# Designing a minibinder for a Lachnospiraceae zinc ribbon protein

The target is a zinc ribbon domain-containing protein from Lachnospiraceae, possibly just one domain of it.

Target sequence: MERLKEFLEWHLQNPHNVNFKMIVAKEDREETLKAMHEISELLDTGLDPEQIQELKDRNTAKEMIITGFNHAIGCKVGECPKCGAMTRDYMRFCDDCGQRLK

Starting binder: MSREERVERIAEVAMRLKEAESDEEAREILREGLDDIEDLLDSGRITPFDRLILLVMLAFLGYIVRNVEDPELRRRWERARRRVRNQ

Every structure and outcome here is a computed prediction, not something measured in a lab.

## The edges of the interface

It seems that E4R, V7I and L17V, placed together in the starting binder, favor predicted binding. All sit in binder helix 1. R4 settles against target M1, which E4 only grazed, I7 begins to reach M1, and V17 brushes target I23 as L17 did. Nearby, binder K18 gains a hydrogen bond to target N19. No substitution can be credited alone, but all three become part of the baseline.

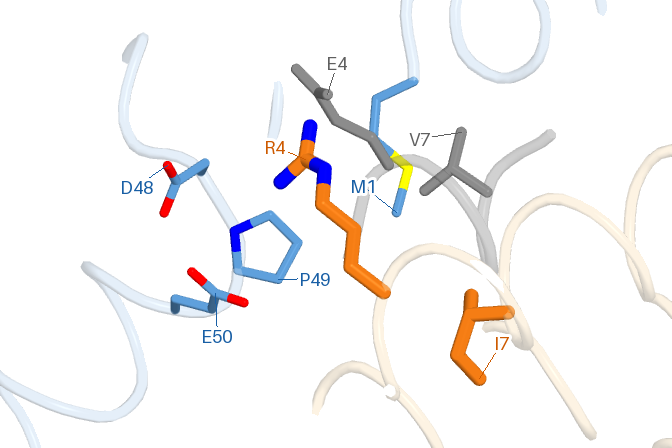
E4R and V7I near target M1 and D48, with the old binder overlaid on the new pose; old side chains are gray, new ones orange and target residues blue. Here and below, any dashes link polar atoms that lie close in one sampled model; a bond that most other predictions lack is treated as absent in the text.

R81V, in helix 4, is classed as reducing predicted affinity. The arginine forms a salt bridge with target D28, while the short, uncharged valine finds no lasting partner. Losing that charge pair is the likely cost, and R81 stays.

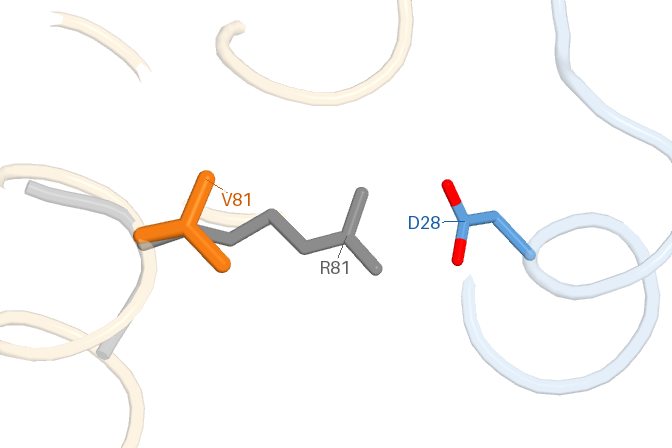
R81V beside target D28.

## Helix 3 and the neighboring face of helix 1

Given I53V, the binder is expected to bind better. This helix 3 position touches target L4 and I39 with either side chain, so the local contacts don't explain the gain. Trimming a methyl group may let the helices settle differently, since binder E8 picks up a hydrogen bond to the backbone of target L4. V53 joins the baseline.

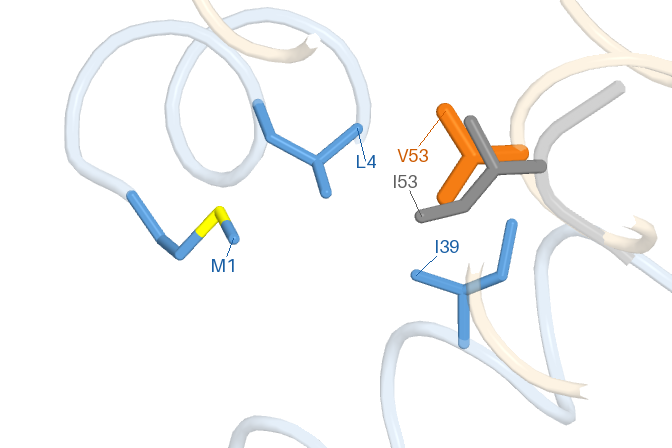
I53V with target M1, L4 and I39.

The A11M, L52K, V56A variant's modelled grip is far looser. K52 forms a salt bridge with target E38 but gives up leucine's packing on target A35 and I39. V56 nestled among target F7, T32, A35 and M36, whereas alanine hardly reaches T32. In helix 1, M11 keeps target L4 but loses R3. One charge pair probably cannot repay so much nonpolar contact, and the baseline stands.

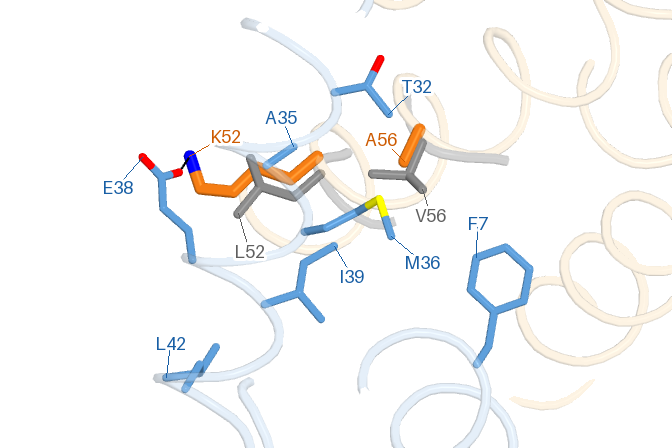
L52K and V56A among target F7, T32, A35, E38 and I39.

A14I with F49Y probably makes a much worse binder, and neither is kept. I14 rests on target F7 as alanine did. At the start of helix 3, Y49 retains target I39 and L42 but exchanges L4 and L43 for P49. A hydroxyl may suit this greasy patch poorly, though the bulkier I14 could also contribute.

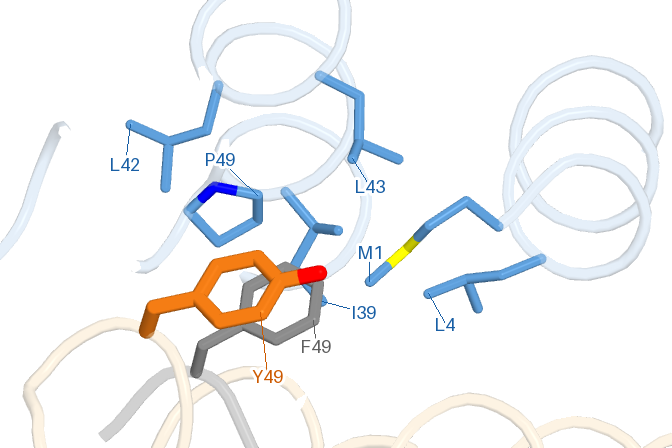
F49Y near target L4, I39, L42, L43 and P49.

I7F and M57H together look strongly unfavorable to predicted binding. Binder I7 lay against target M1 and binder M57 against target F7, and neither replacement holds a steady contact. Binder R4 also loses its salt bridge to target D48. Rigid rings may fit these spots less well than aliphatic chains, so the baseline is unchanged.

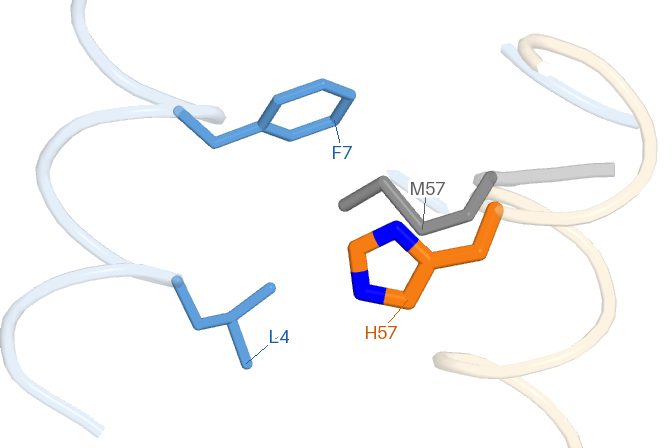
M57H near target L4 and F7.

A14M comes out neutral for predicted affinity. Methionine meets target F7 just as alanine does, while small gains and losses elsewhere appear to cancel. Position 14 seems to have room to spare, which hints that F49Y was the bigger problem earlier, although branched isoleucine need not behave like methionine. A14 stays.

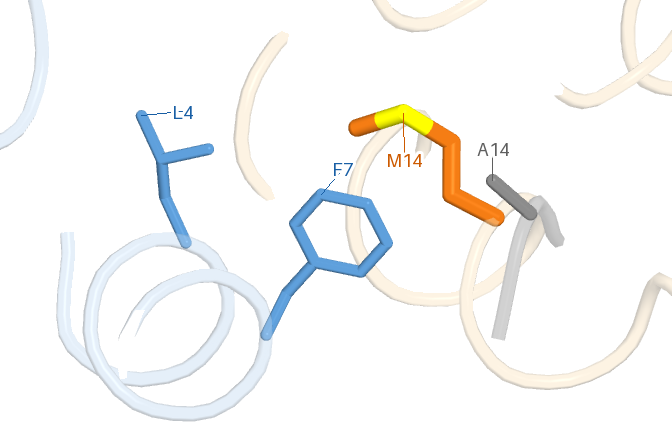
A14M beside target L4 and F7.

## The central pocket and its surroundings

With I7M, F60Y and R81Y, the binder is predicted to bind worse. F60, in helix 3, fills a pocket lined by target F7, H11, F20, I23, V24 and M36. Tyrosine adds a hydrogen bond to H11 but loses M36. M7 reaches target L4 as well as M1, and Y81 leans on target D28 without the salt bridge. That last loss echoes R81V, so F60Y cannot be blamed alone. None is retained.

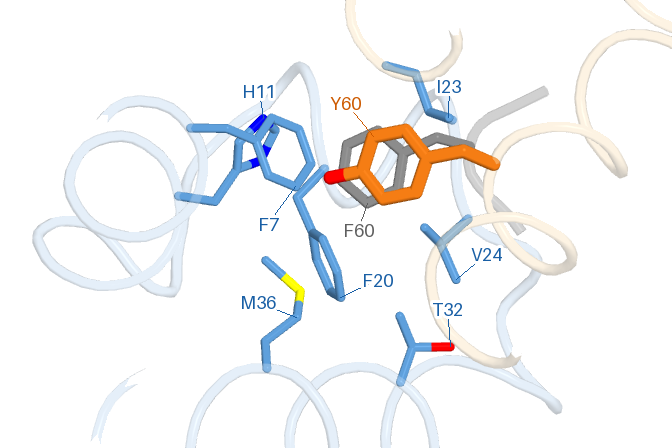
F60Y among target F7, H11, F20, I23, V24 and M36.

The predicted hold of A11M, V56N and F60V is far weaker, and the variant is dropped. No reliable bound arrangement emerges, so only the old contacts can guide us. Valine probably underfills the F60 pocket, asparagine brings a polar amide to the largely nonpolar site of V56, and methionine may crowd target R3 and L4.

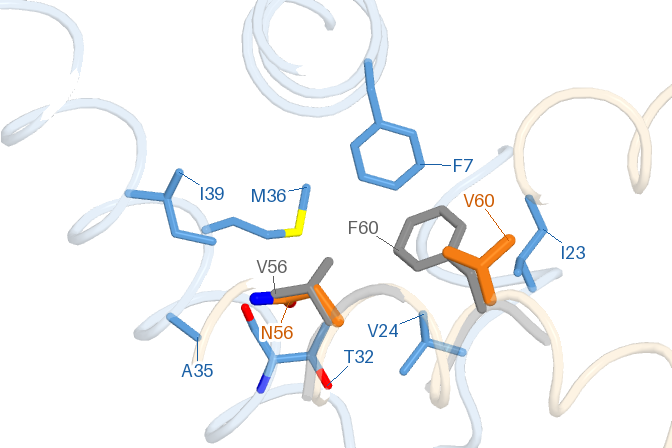
F60V and V56N, overlaid on the baseline pose, near target F7, I23, V24, A35 and M36.

M15R, V53F and F60E likely give a much poorer binder, again with no trustworthy pose. M15 had rested on target F7, and V53 on target L4 and I39. Burying glutamate in the F60 pocket should be costly, but a charge at 15 or a large ring at 53 may also hurt. The baseline holds.

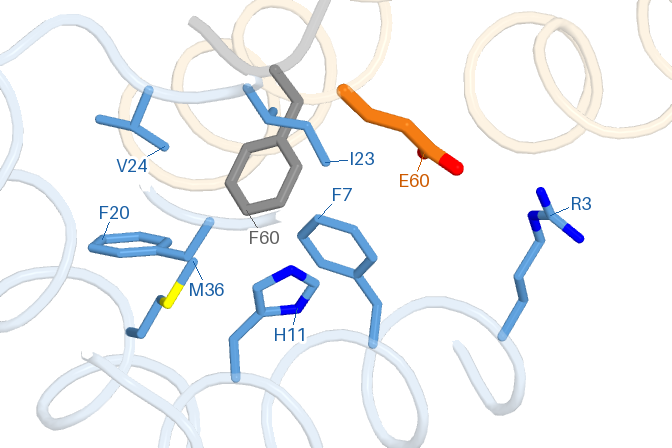
F60E with target F7, H11, F20, I23 and V24.

R66N alone appears highly unfavorable in the prediction. From the far end of helix 3, arginine donates a hydrogen bond to the backbone of target I23 and lies against A25. Asparagine does neither, presumably because it is too short. This single substitution points to R66 as an important anchor, and the arginine is kept.

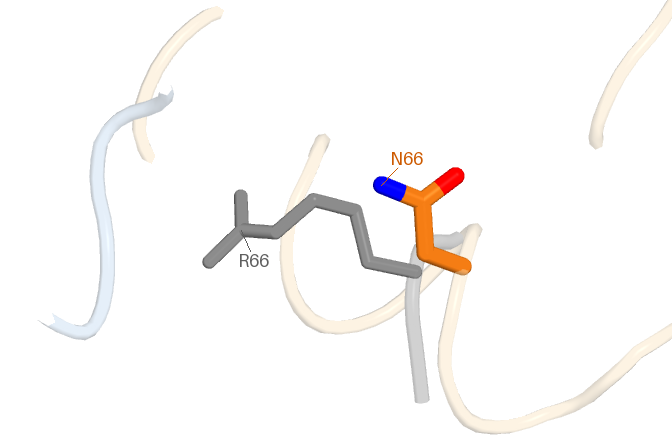
R66N, with the old binder overlaid on the new pose and no target residue close enough to draw.

F49V plus A59K sharply reduces predicted affinity and is discarded. The docking becomes too uncertain to read new contacts. Valine probably cannot cover target L4, I39, L42 and L43 as F49 did, and lysine may be too large where A59, in helix 3, meets target T32.

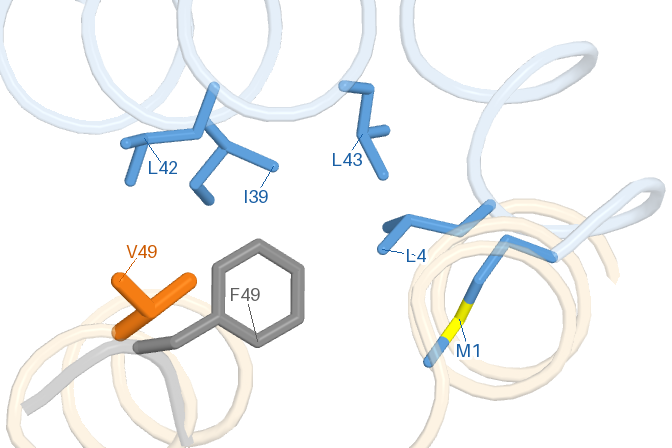
F49V, overlaid on the baseline pose, near target L4, I39, L42 and L43.

If the binder takes F60D and R85Y, it will likely bind far worse, so neither goes forward. There is no dependable pose here either. Aspartate puts a charge where the ring was buried, and tyrosine cannot reproduce the salt bridge between R85, in helix 4, and target E31. The pattern suggests that position 60 needs a large nonpolar group, though it is never changed alone.

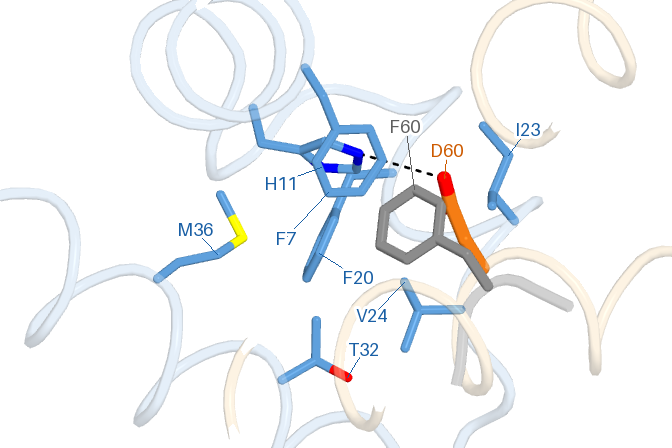
F60D among target F7, H11, F20, I23 and M36.

The computed grip of the K18L, Y63M variant is much looser than the baseline's. K18, in the loop after helix 1, hydrogen bonds to target N19 and touches M22 and I23, while leucine only skims target R3. In helix 3, M63 keeps target I23 but trades M22 for F7. Releasing the patch around M22 may explain the drop, and both original residues stay.

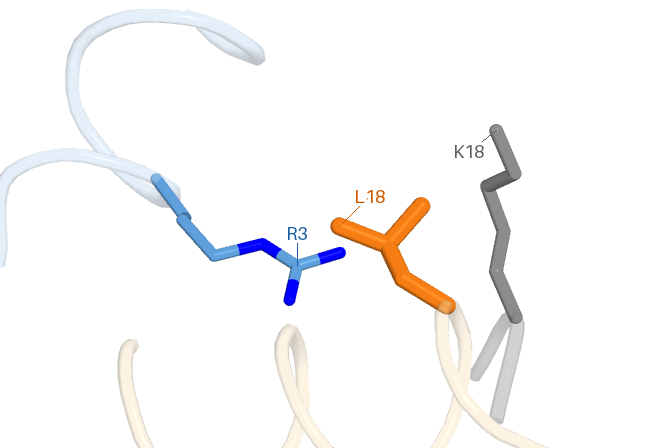
K18L near target R3, with the old binder overlaid on the new pose.

## The target's N-terminus and the flanking contacts

E8M with M15S probably binds far less well and is set aside. Binder E8 hydrogen bonds to the backbone of target E2, R3 and L4, where the target's first helix begins. Such helix ends expose NH groups that suit a carboxylate. M8 merely touches target M1, and the small S15 gives up target F7, so helix 1 appears to lose its hold in both places.

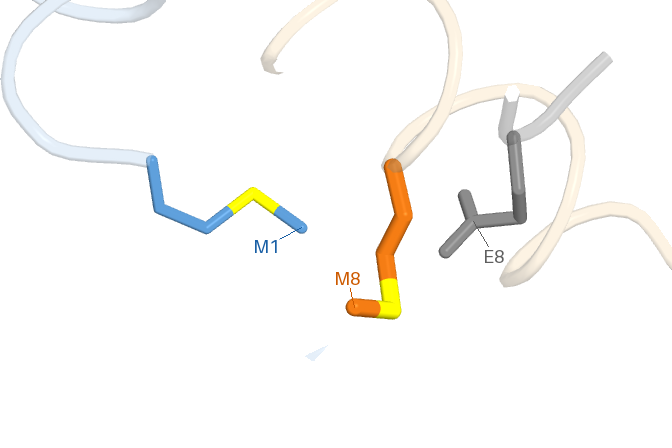
E8M beside target M1.

Together, E8R, G33A and R85V look very unfavorable to modelled binding. R8 makes no stable contact, as might be expected of a positive charge facing backbone NH groups. V85 loses the salt bridge to target E31. Position 33, in helix 2, stays off the interface, although an effect on the binder's fold is possible. The baseline remains.

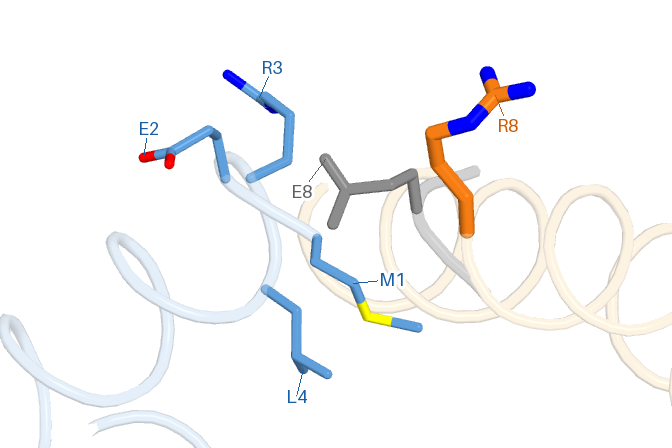
E8R near target M1, E2, R3 and L4.

A11E, V56M and Y63F are classed as strongly lowering predicted affinity, and are not adopted. E11 gains a salt bridge to target R3 but leaves L4. M56 reaches target L8 and I39 while losing F7 and T32, and F63 keeps tyrosine's contacts with target M22 and I23. Binder E8 also loses its bond to the target E2 backbone, so larger residues at 11 and 56 may be shifting the fit.

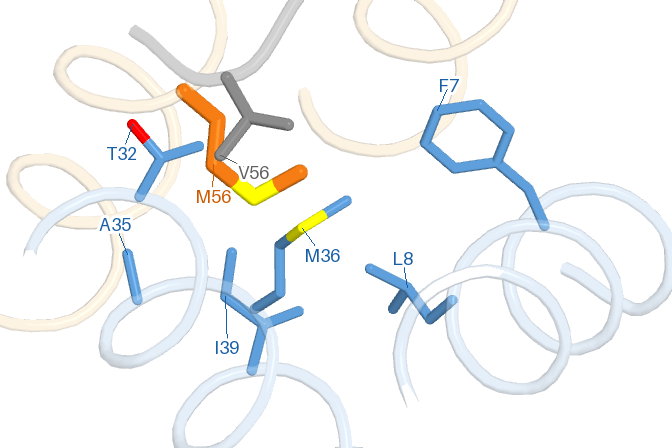
V56M among target F7, L8, T32, A35, M36 and I39.

With R4Q, E8Q and R85L, expect a much weaker binder. Q4 still touches target M1 but loses the salt bridge to D48, and L85 only grazes target E31. Q8 bonds to the backbone of target M1 instead of E2, R3 and L4. Glutamine is nearly glutamate's shape, which suggests that charge matters here, but all three substitutions remove a charge. None is carried forward.

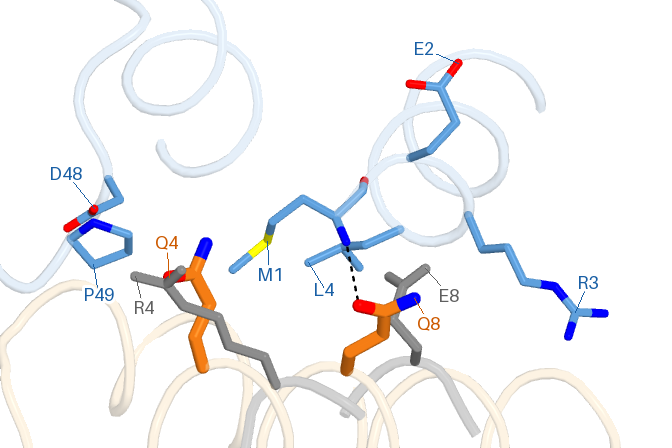
E8Q and R4Q near target M1, E2, R3, L4 and D48.

The E8D, D50L variant's predicted grip is tighter. D8 hydrogen bonds along the target backbone from M1 through L4, consistent with aspartate's talent for capping helices. In helix 3, L50 just brushes target E50, while neighboring binder T47 gains a hydrogen bond to that glutamate. Removing D50 may relieve charge repulsion. The two effects cannot be separated, and both substitutions enter the baseline.

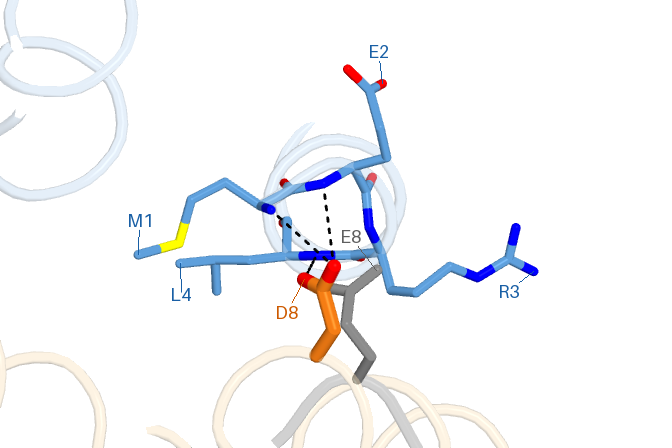
E8D beside target M1, E2, R3 and L4.

## What this target wants

The best design carries E4R, V7I, E8D, L17V, D50L and I53V. It is predicted to bind far better than the starting binder, with a confidently modelled interface.

Final binder: MSRRERIDRIAEVAMRVKEAESDEEAREILREGLDDIEDLLDSGRITPFLRLVLLVMLAFLGYIVRNVEDPELRRRWERARRRVRNQ

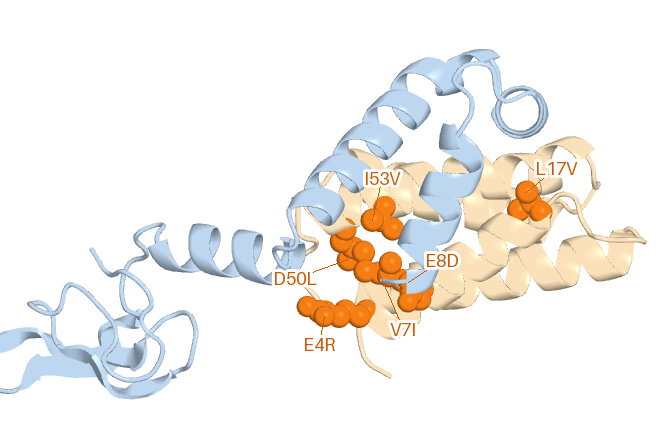
The final complex, with the target pale blue, the binder pale orange and side chains that differ from the start as orange spheres.

The predictions favor a nonpolar helix 3 face. That means phenylalanine at binder position 60 for the pocket around target F7, F20 and I23, and at 49 for target I39, L42 and L43. Between them, L52, V53, V56, M57 and the small A59 supply close packing. Binder M15 also covers target F7, and Y63 covers target M22 and I23.

Around this core, they favor a carboxylate at binder position 8 to cap the target's first helix, a long R66 to reach the target I23 backbone, and K18 for target N19. Binder arginines 4, 81 and 85 pair with target D48, D28 and E31. The evidence is cleanest for V53, R66 and R81, each tested alone, while position 14 tolerates methionine.

The predictions argue against putting charge in the central pocket, shrinking its aromatic neighbor F49 or F60 itself, removing the acid at 8, and trading away nonpolar packing for a new salt bridge or hydrogen bond.